Q: The target is the IrrE N-terminal-like domain-containing protein from Nonomuraea maritima.

Target sequence: MRVPPSVAAALNAVPPPHPFDLDLYLSLVQDARGRRILIHDLPRAAVAAVCGAWIPWEGVDHVFIDPAADGLHRDHIIAHEIGHMFLDTTAGRNSGIDTTSLRLLLATVGAPPTVAVAARSGTDAHERDVELFALLTVTGQAPPRQSSRIDRVFSALDYP

Starting minibinder: MIFKFDDDDDDDKEILKIIFYYYQKLYKEVKQKYRQGKINKSFLKIYKIKYKQIKKLFKKLFQ

A: Every structure and binding change described here is a computational prediction, not an observation.

Q: In the first round, would I2L be expected to raise or lower binding?

A: Neither; predicted binding stays about the same. Binder position 2 lies in the opening loop, where neither isoleucine nor leucine keeps steady contact with the target. The starting sequence remains the working design.

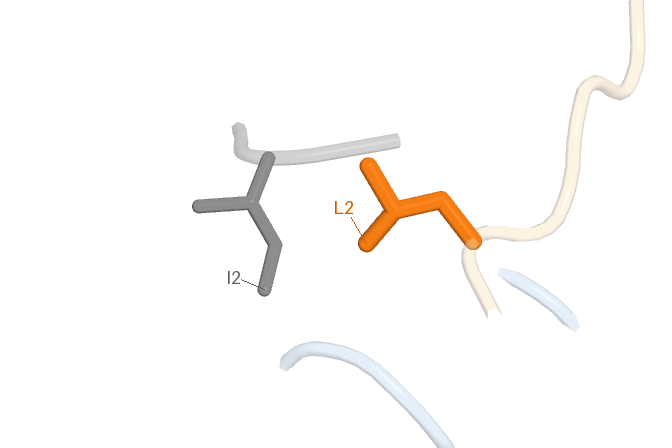
I2L, with the old binder overlaid on the new pose and no target residue near enough to draw; close-ups show old side chains in gray, new ones in orange and target residues in blue. In every panel, a dashed line is a polar contact in that particular model; some don't hold up in repeat predictions, and the text doesn't count them.

Q: How does K33L alter the way the binder recognises the target?

A: Predicted recognition worsens. Lys33, in the binder's first helix, forms a salt bridge with target Asp70 and hydrogen-bonds to its backbone. Leucine's side chain can do neither, which may explain why the variant has no reliable placement. Lysine stays.

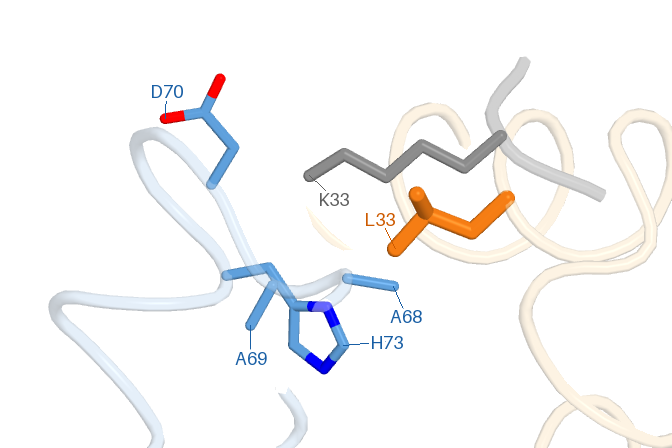
K33L beside target Ala68, Ala69, Asp70 and His73.

Q: Imagine the working design with Y22S and K50I together. How would its modelled affinity compare?

A: Predicted affinity is lower. Binder Tyr22, in the first helix, hydrogen-bonds to the backbone of target Leu72 and nestles among Leu72, His76, Leu135, Val138 and Thr139. Binder Lys50, in the second helix, pairs with target Glu131 and touches Tyr159. The edits remove a large ring and a charge, and the pose becomes uncertain. Either could be responsible, and neither is kept.

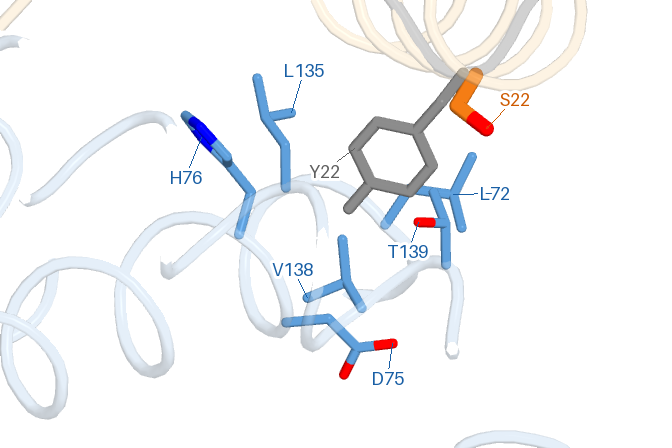
Y22S, overlaid on the earlier pose, among target Leu72, His76, Leu135, Val138 and Thr139.

Q: Is the Y47H variant expected to gain or lose affinity?

A: It is predicted to lose affinity. Tyr47, in the binder's second helix, rests against target His73 and hydrogen-bonds to it. Histidine is also aromatic and polar, but perhaps too short to do the same job. No dependable pose emerges, so tyrosine stays.

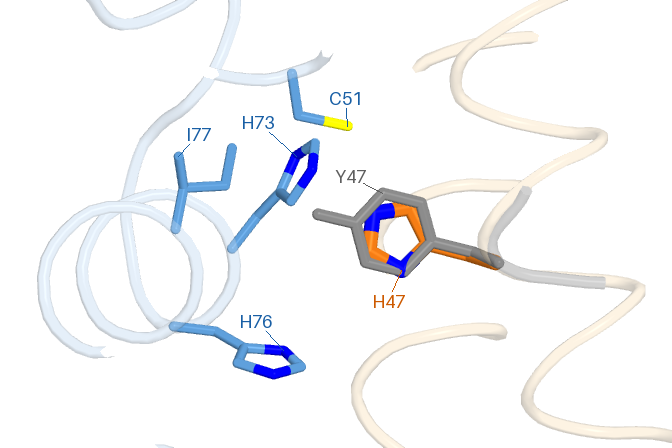
Y47H near target Cys51, His73, His76 and Ile77.

Q: Does I18A make this a better binder?

A: Yes, according to the prediction. Alanine at this first-helix position touches target Thr139 and Gln141, just as isoleucine does. Meanwhile binder Asp12 moves from target Ser147 to touch Ser148 and hydrogen-bond to the backbone of Arg149. A smaller side chain may let the helix settle more comfortably, and alanine also favors helical structure. I18A joins the working design.

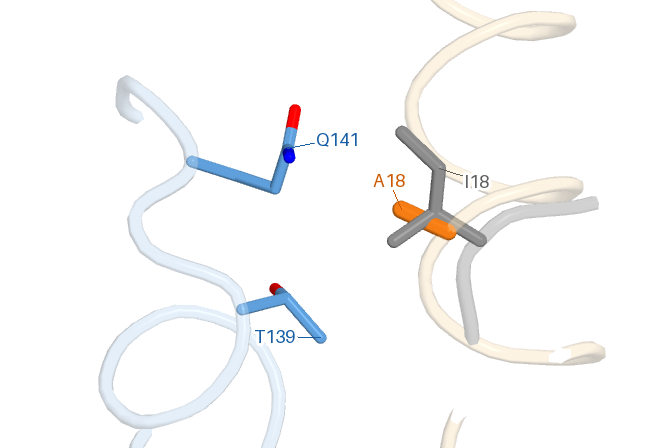
I18A facing target Thr139 and Gln141.

Q: Would D12W with K50L be expected to raise or lower binding?

A: They are predicted to lower it sharply, and the binder's placement becomes unclear. Tryptophan puts a bulky ring where binder Asp12 meets target Ser148 and the Arg149 backbone. Leucine removes the charge of binder Lys50, which in the current pose only grazes target Leu157 and Asp158. Their effects cannot be separated, and both are dropped.

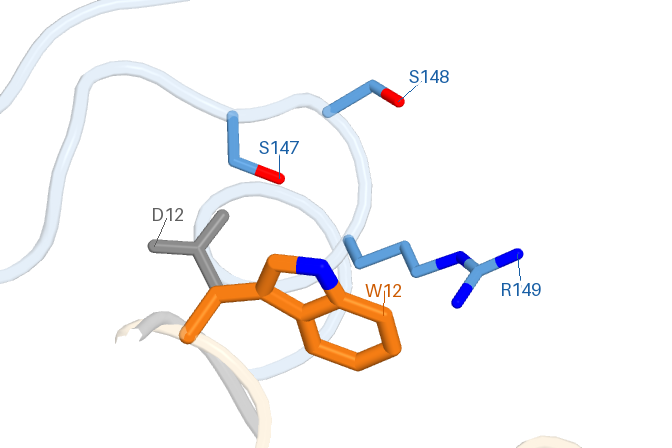
D12W beside target Ser147, Ser148 and Arg149.

Q: What does Y47Q do to recognition?

A: Predicted recognition becomes much worse. Binder Tyr47 now lies against target His73 and His76, hydrogen-bonding to the latter. Glutamine can form hydrogen bonds but has no ring, and it yields no trustworthy pose. Taken with Y47H, this suggests that the site needs tyrosine's reach and broad face. Tyrosine is retained.

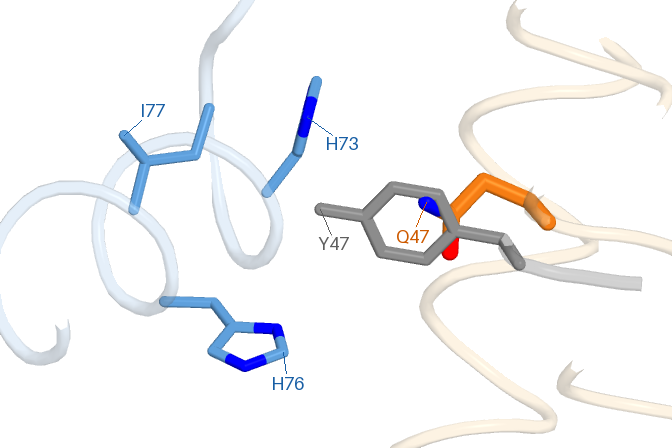
Y47Q near target His73, His76 and Ile77.

Q: Suppose the only edit is A18L. How would predicted affinity compare?

A: Computed affinity is far lower. Binder Ala18 fits against target Thr139 and Gln141, whereas leucine leaves the complex without a convincing arrangement. Both isoleucine and leucine fare worse than alanine here, so space is probably limited. Alanine stays.

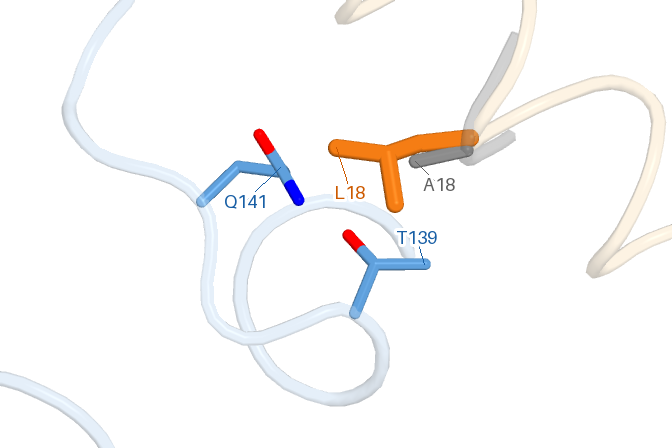
A18L, overlaid on the earlier pose, beside target Thr139 and Gln141.

Q: Is the Y22F variant expected to gain or lose affinity?

A: Neither; predicted affinity is roughly conserved. Without the hydroxyl, binder residue 22 loses its hydrogen bond to the target's Leu72 backbone. The ring still touches Leu72, Leu135, Val138 and Thr139, and also meets His76. This suggests that the ring matters more than the hydrogen bond. With no clear gain, the working design keeps tyrosine.

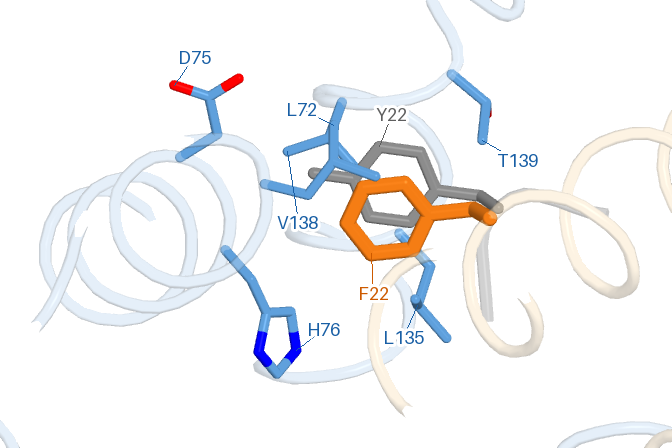
Y22F among target Leu72, His76, Leu135, Val138 and Thr139.

Q: Is the binder better with Y23H?

A: No, it is predicted to be worse. Tyr23, in the binder's first helix, hydrogen-bonds to target Glu131 while leaning on Leu135. The shorter histidine may be unable to serve both the acidic and the nonpolar partner, and its pose is uncertain. The edit is set aside.

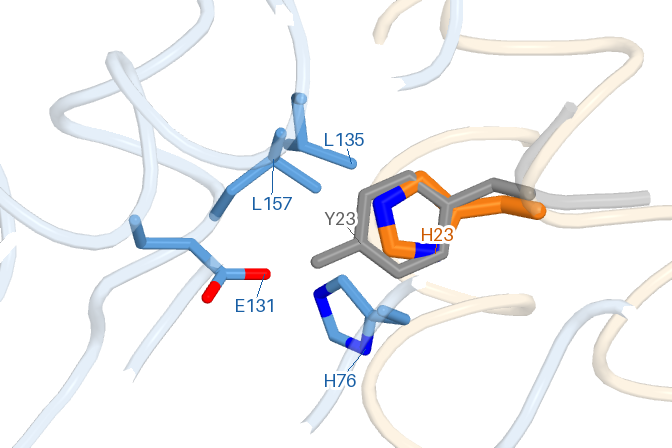
Y23H near target His76, Glu131, Leu135 and Leu157.

Q: Is K33M predicted to raise or lower binding?

A: It is expected to lower it. Methionine resembles lysine in being long and flexible, but lacks the charged amino group that binder Lys33 offers target Asp70 and its backbone. As with leucine, no reliable pose results. The charged tip therefore seems to be what counts, and lysine stays.

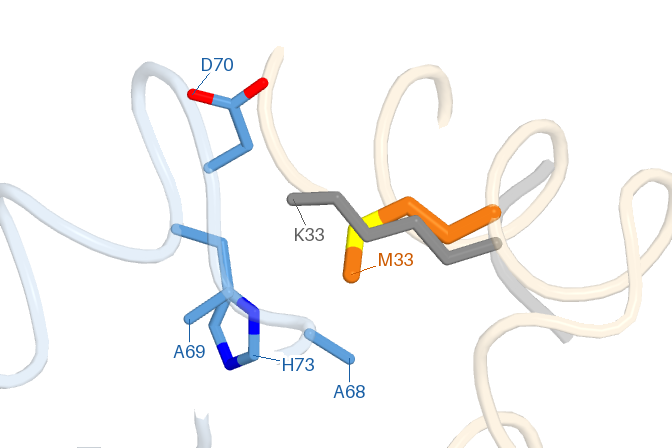
K33M beside target Ala68, Ala69, Asp70 and His73.

Q: How does K25L affect recognition?

A: In the prediction, recognition worsens. Lysine and leucine at this first-helix position both touch target Leu72. Elsewhere, binder Tyr22 gains contact with target His76, but binder Leu26 loses target Leu72, and binder Asp12 lets go of target Ser148 and Arg149. The local contact does not explain the decline, though a shift in how the helix sits might. The edit is not kept.

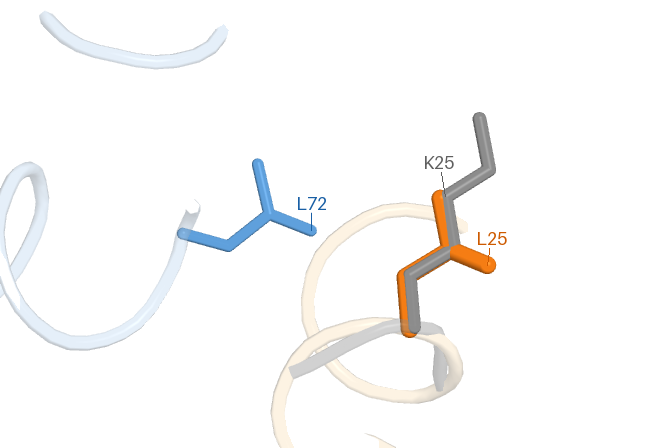
K25L next to target Leu72.

Q: And with K25R instead, how would computed affinity compare?

A: Predicted affinity is comparable. Arginine at binder position 25 keeps the contact with target Leu72, while binder Phe43 loses touch with target Val50. Lysine and arginine share a long stem and a positive tip, a combination that appears to suit this spot better than leucine. The working design is unchanged.

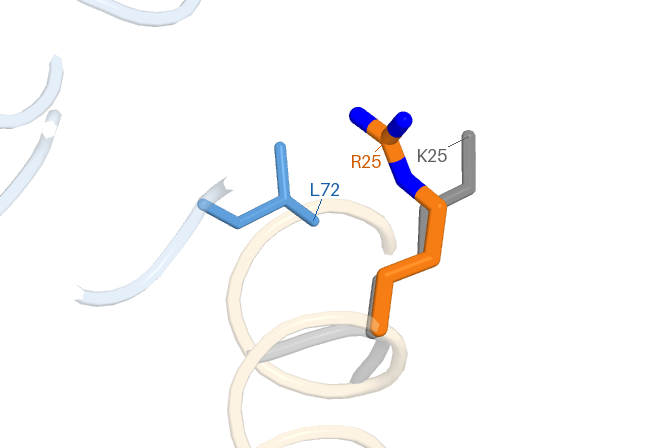
K25R next to target Leu72.

Q: Would the I19F variant be expected to gain or lose affinity?

A: It is predicted to gain affinity. Ile19, in the binder's first helix, touches target Leu135 and Phe154. Phenylalanine instead spreads across Leu132, Leu135, Leu136 and Thr139, and plausibly covers this largely nonpolar face of a target helix more fully. Binder Tyr22 also gains target His76, while binder Ile54 loses target Leu157. I19F is carried forward.

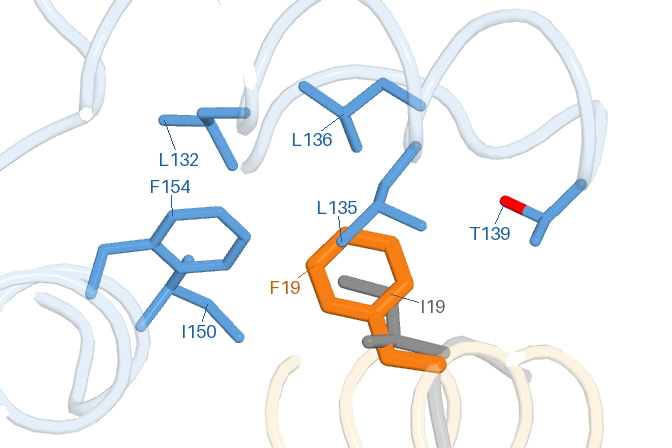
I19F among target Leu132, Leu135, Leu136, Thr139 and Phe154.

Q: Does S42K make a better binder?

A: Yes, it is predicted to. Ser42, in the binder's second helix, has no lasting target contact, whereas the longer lysine hydrogen-bonds to the backbone of target Ala49. Binder Asn40 gains a hydrogen bond to the target's Ala48 backbone, and binder Asp9 a salt bridge with target Arg149. These may outweigh the loss of binder Lys33's hydrogen bond to the target's Asp70 backbone and binder Phe43's contact with target Cys51. S42K enters the working design.

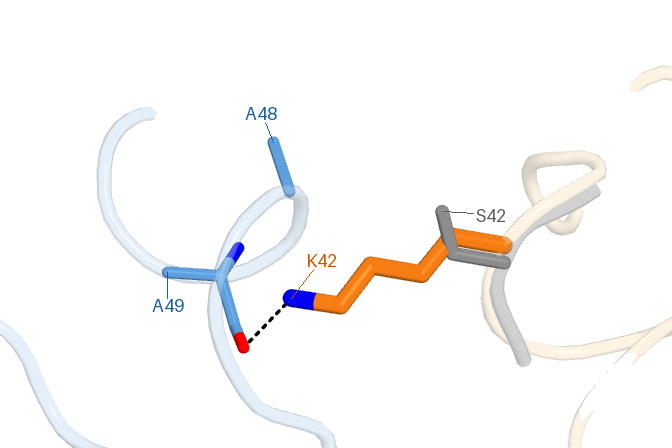
S42K beside target Ala48 and Ala49.

Q: Would A18I together with F19I be expected to raise or lower binding?

A: The pair is predicted to lower it greatly. Both edits restore the binder's starting residues. Ile18 touches target Thr139 as alanine does, while Ile19 keeps target Leu135 and Phe154 but loses Leu132 and Leu136. Binder Asp11 also loses a salt bridge with target Arg145. The result agrees with the earlier single edits, although this round cannot divide the cost between them. Ala18 and Phe19 stay.

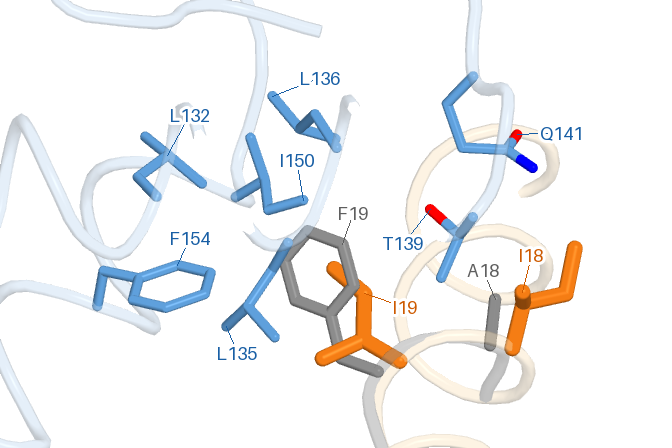
A18I and F19I near target Leu132, Leu135, Leu136, Thr139 and Phe154.

Q: How does F19P change recognition?

A: Predicted recognition deteriorates badly, with no credible pose. Proline removes the ring that binder Phe19 sets against target Leu132, Leu135, Leu136 and Phe154. It also lacks the backbone NH needed for helical hydrogen bonding, so it may distort the first helix. Phenylalanine remains.

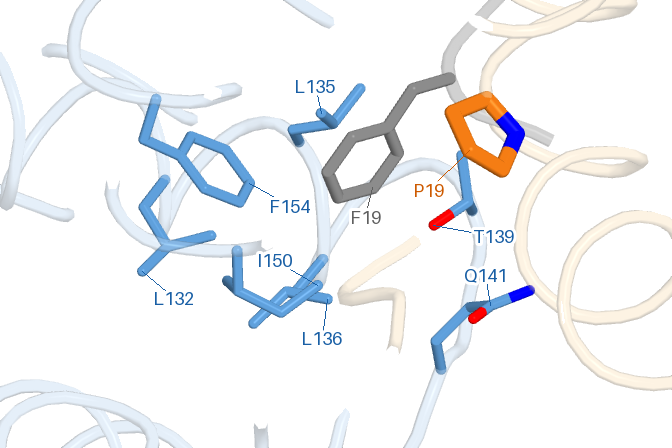
F19P near target Leu132, Leu135, Leu136 and Phe154.

Q: Imagine F43M and Q53D together, both in the binder's second helix. How would modelled affinity compare?

A: Predicted affinity is higher. Binder Phe43 touches target Ala48, Ala49 and Val50, while methionine meets Cys51 instead. Binder Gln53 touches target Leu157 and Asp158 and hydrogen-bonds to the latter's backbone, while aspartate has no stable partner.

The pose shifts, bringing binder Phe3 against target Glu131, Leu132 and Leu135. The binder gives up Asp9's salt bridge to target Arg149, Phe19's contact with target Phe154 and Lys42's hydrogen bond to target Ala49. The gain may come from the new arrangement, and neither edit can be credited alone. Both are kept.

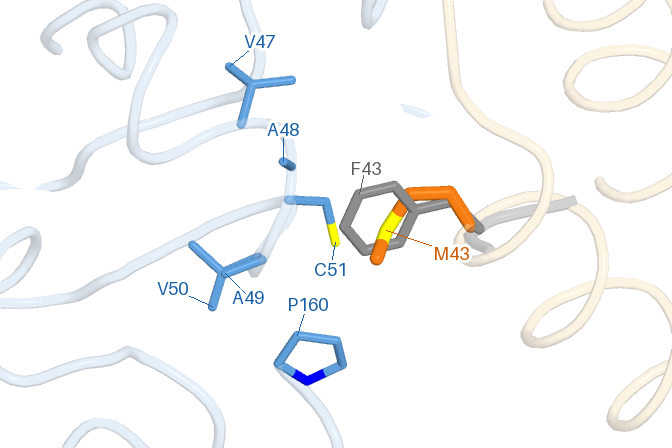
F43M near target Ala48, Ala49, Val50 and Cys51.

Q: Is the K59E variant expected to gain or lose affinity?

A: Neither; predicted affinity holds about steady. Position 59, in the binder's second helix, makes no persistent target contact with either charge, which probably explains the tolerance. Binder Phe19 picks up target Thr139 without a clear benefit. The edit is not adopted.

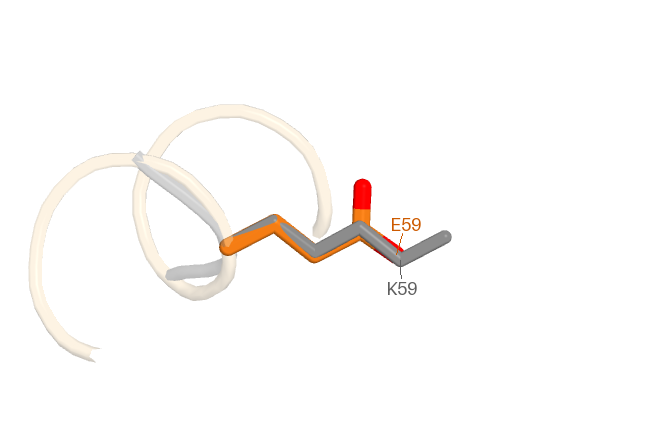
K59E, with no target residue close enough to be drawn.

Q: Which design is best overall?

A: The working design carrying I18A, I19F, S42K, F43M and Q53D. It is predicted to bind far better than the start, and its interface is modelled with confidence.

Final sequence: MIFKFDDDDDDDKEILKAFFYYYQKLYKEVKQKYRQGKINKKMLKIYKIKYKDIKKLFKKLFQ

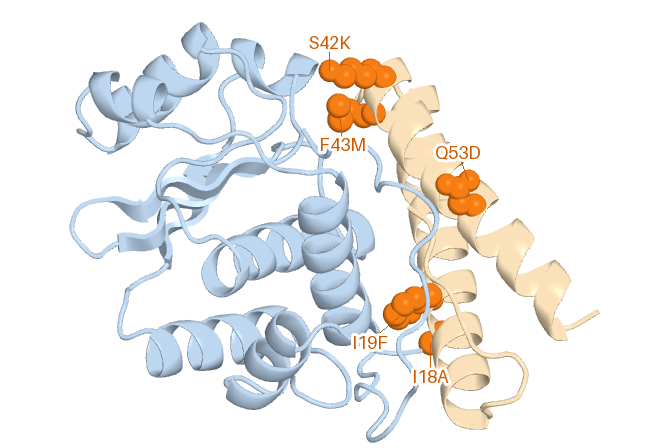
The whole final complex, with the target pale blue, the binder pale orange and side chains that differ from the start as orange spheres.

Q: What does this target want from a binder?

A: The predictions favor aromatic side chains along the binder's first helix: Phe19 over target Leu132, Leu135 and Leu136, tyrosine or phenylalanine at 22 between target Leu72 and Thr139, and Tyr23 reaching target Glu131. Beside them, binder position 18 does best small, as alanine.

Around the target's Asp70 to His76 stretch, they favor binder Lys33 for the salt bridge, Tyr47 against target His73, and lysine or arginine at 25. Lys42 helps in the pose where it is introduced, though its hydrogen bond does not survive the later shift. Met43 and Asp53 are supported only as a pair. The final pose also sets binder Phe3 against target Leu132 and Leu135 and pairs binder Lys50 with target Glu131, but neither position is tested alone.

The predictions argue against larger branched residues at binder position 18, proline at 19, histidine at 23, leucine at 25, nonpolar replacements for Lys33 and shorter polar replacements for Tyr47.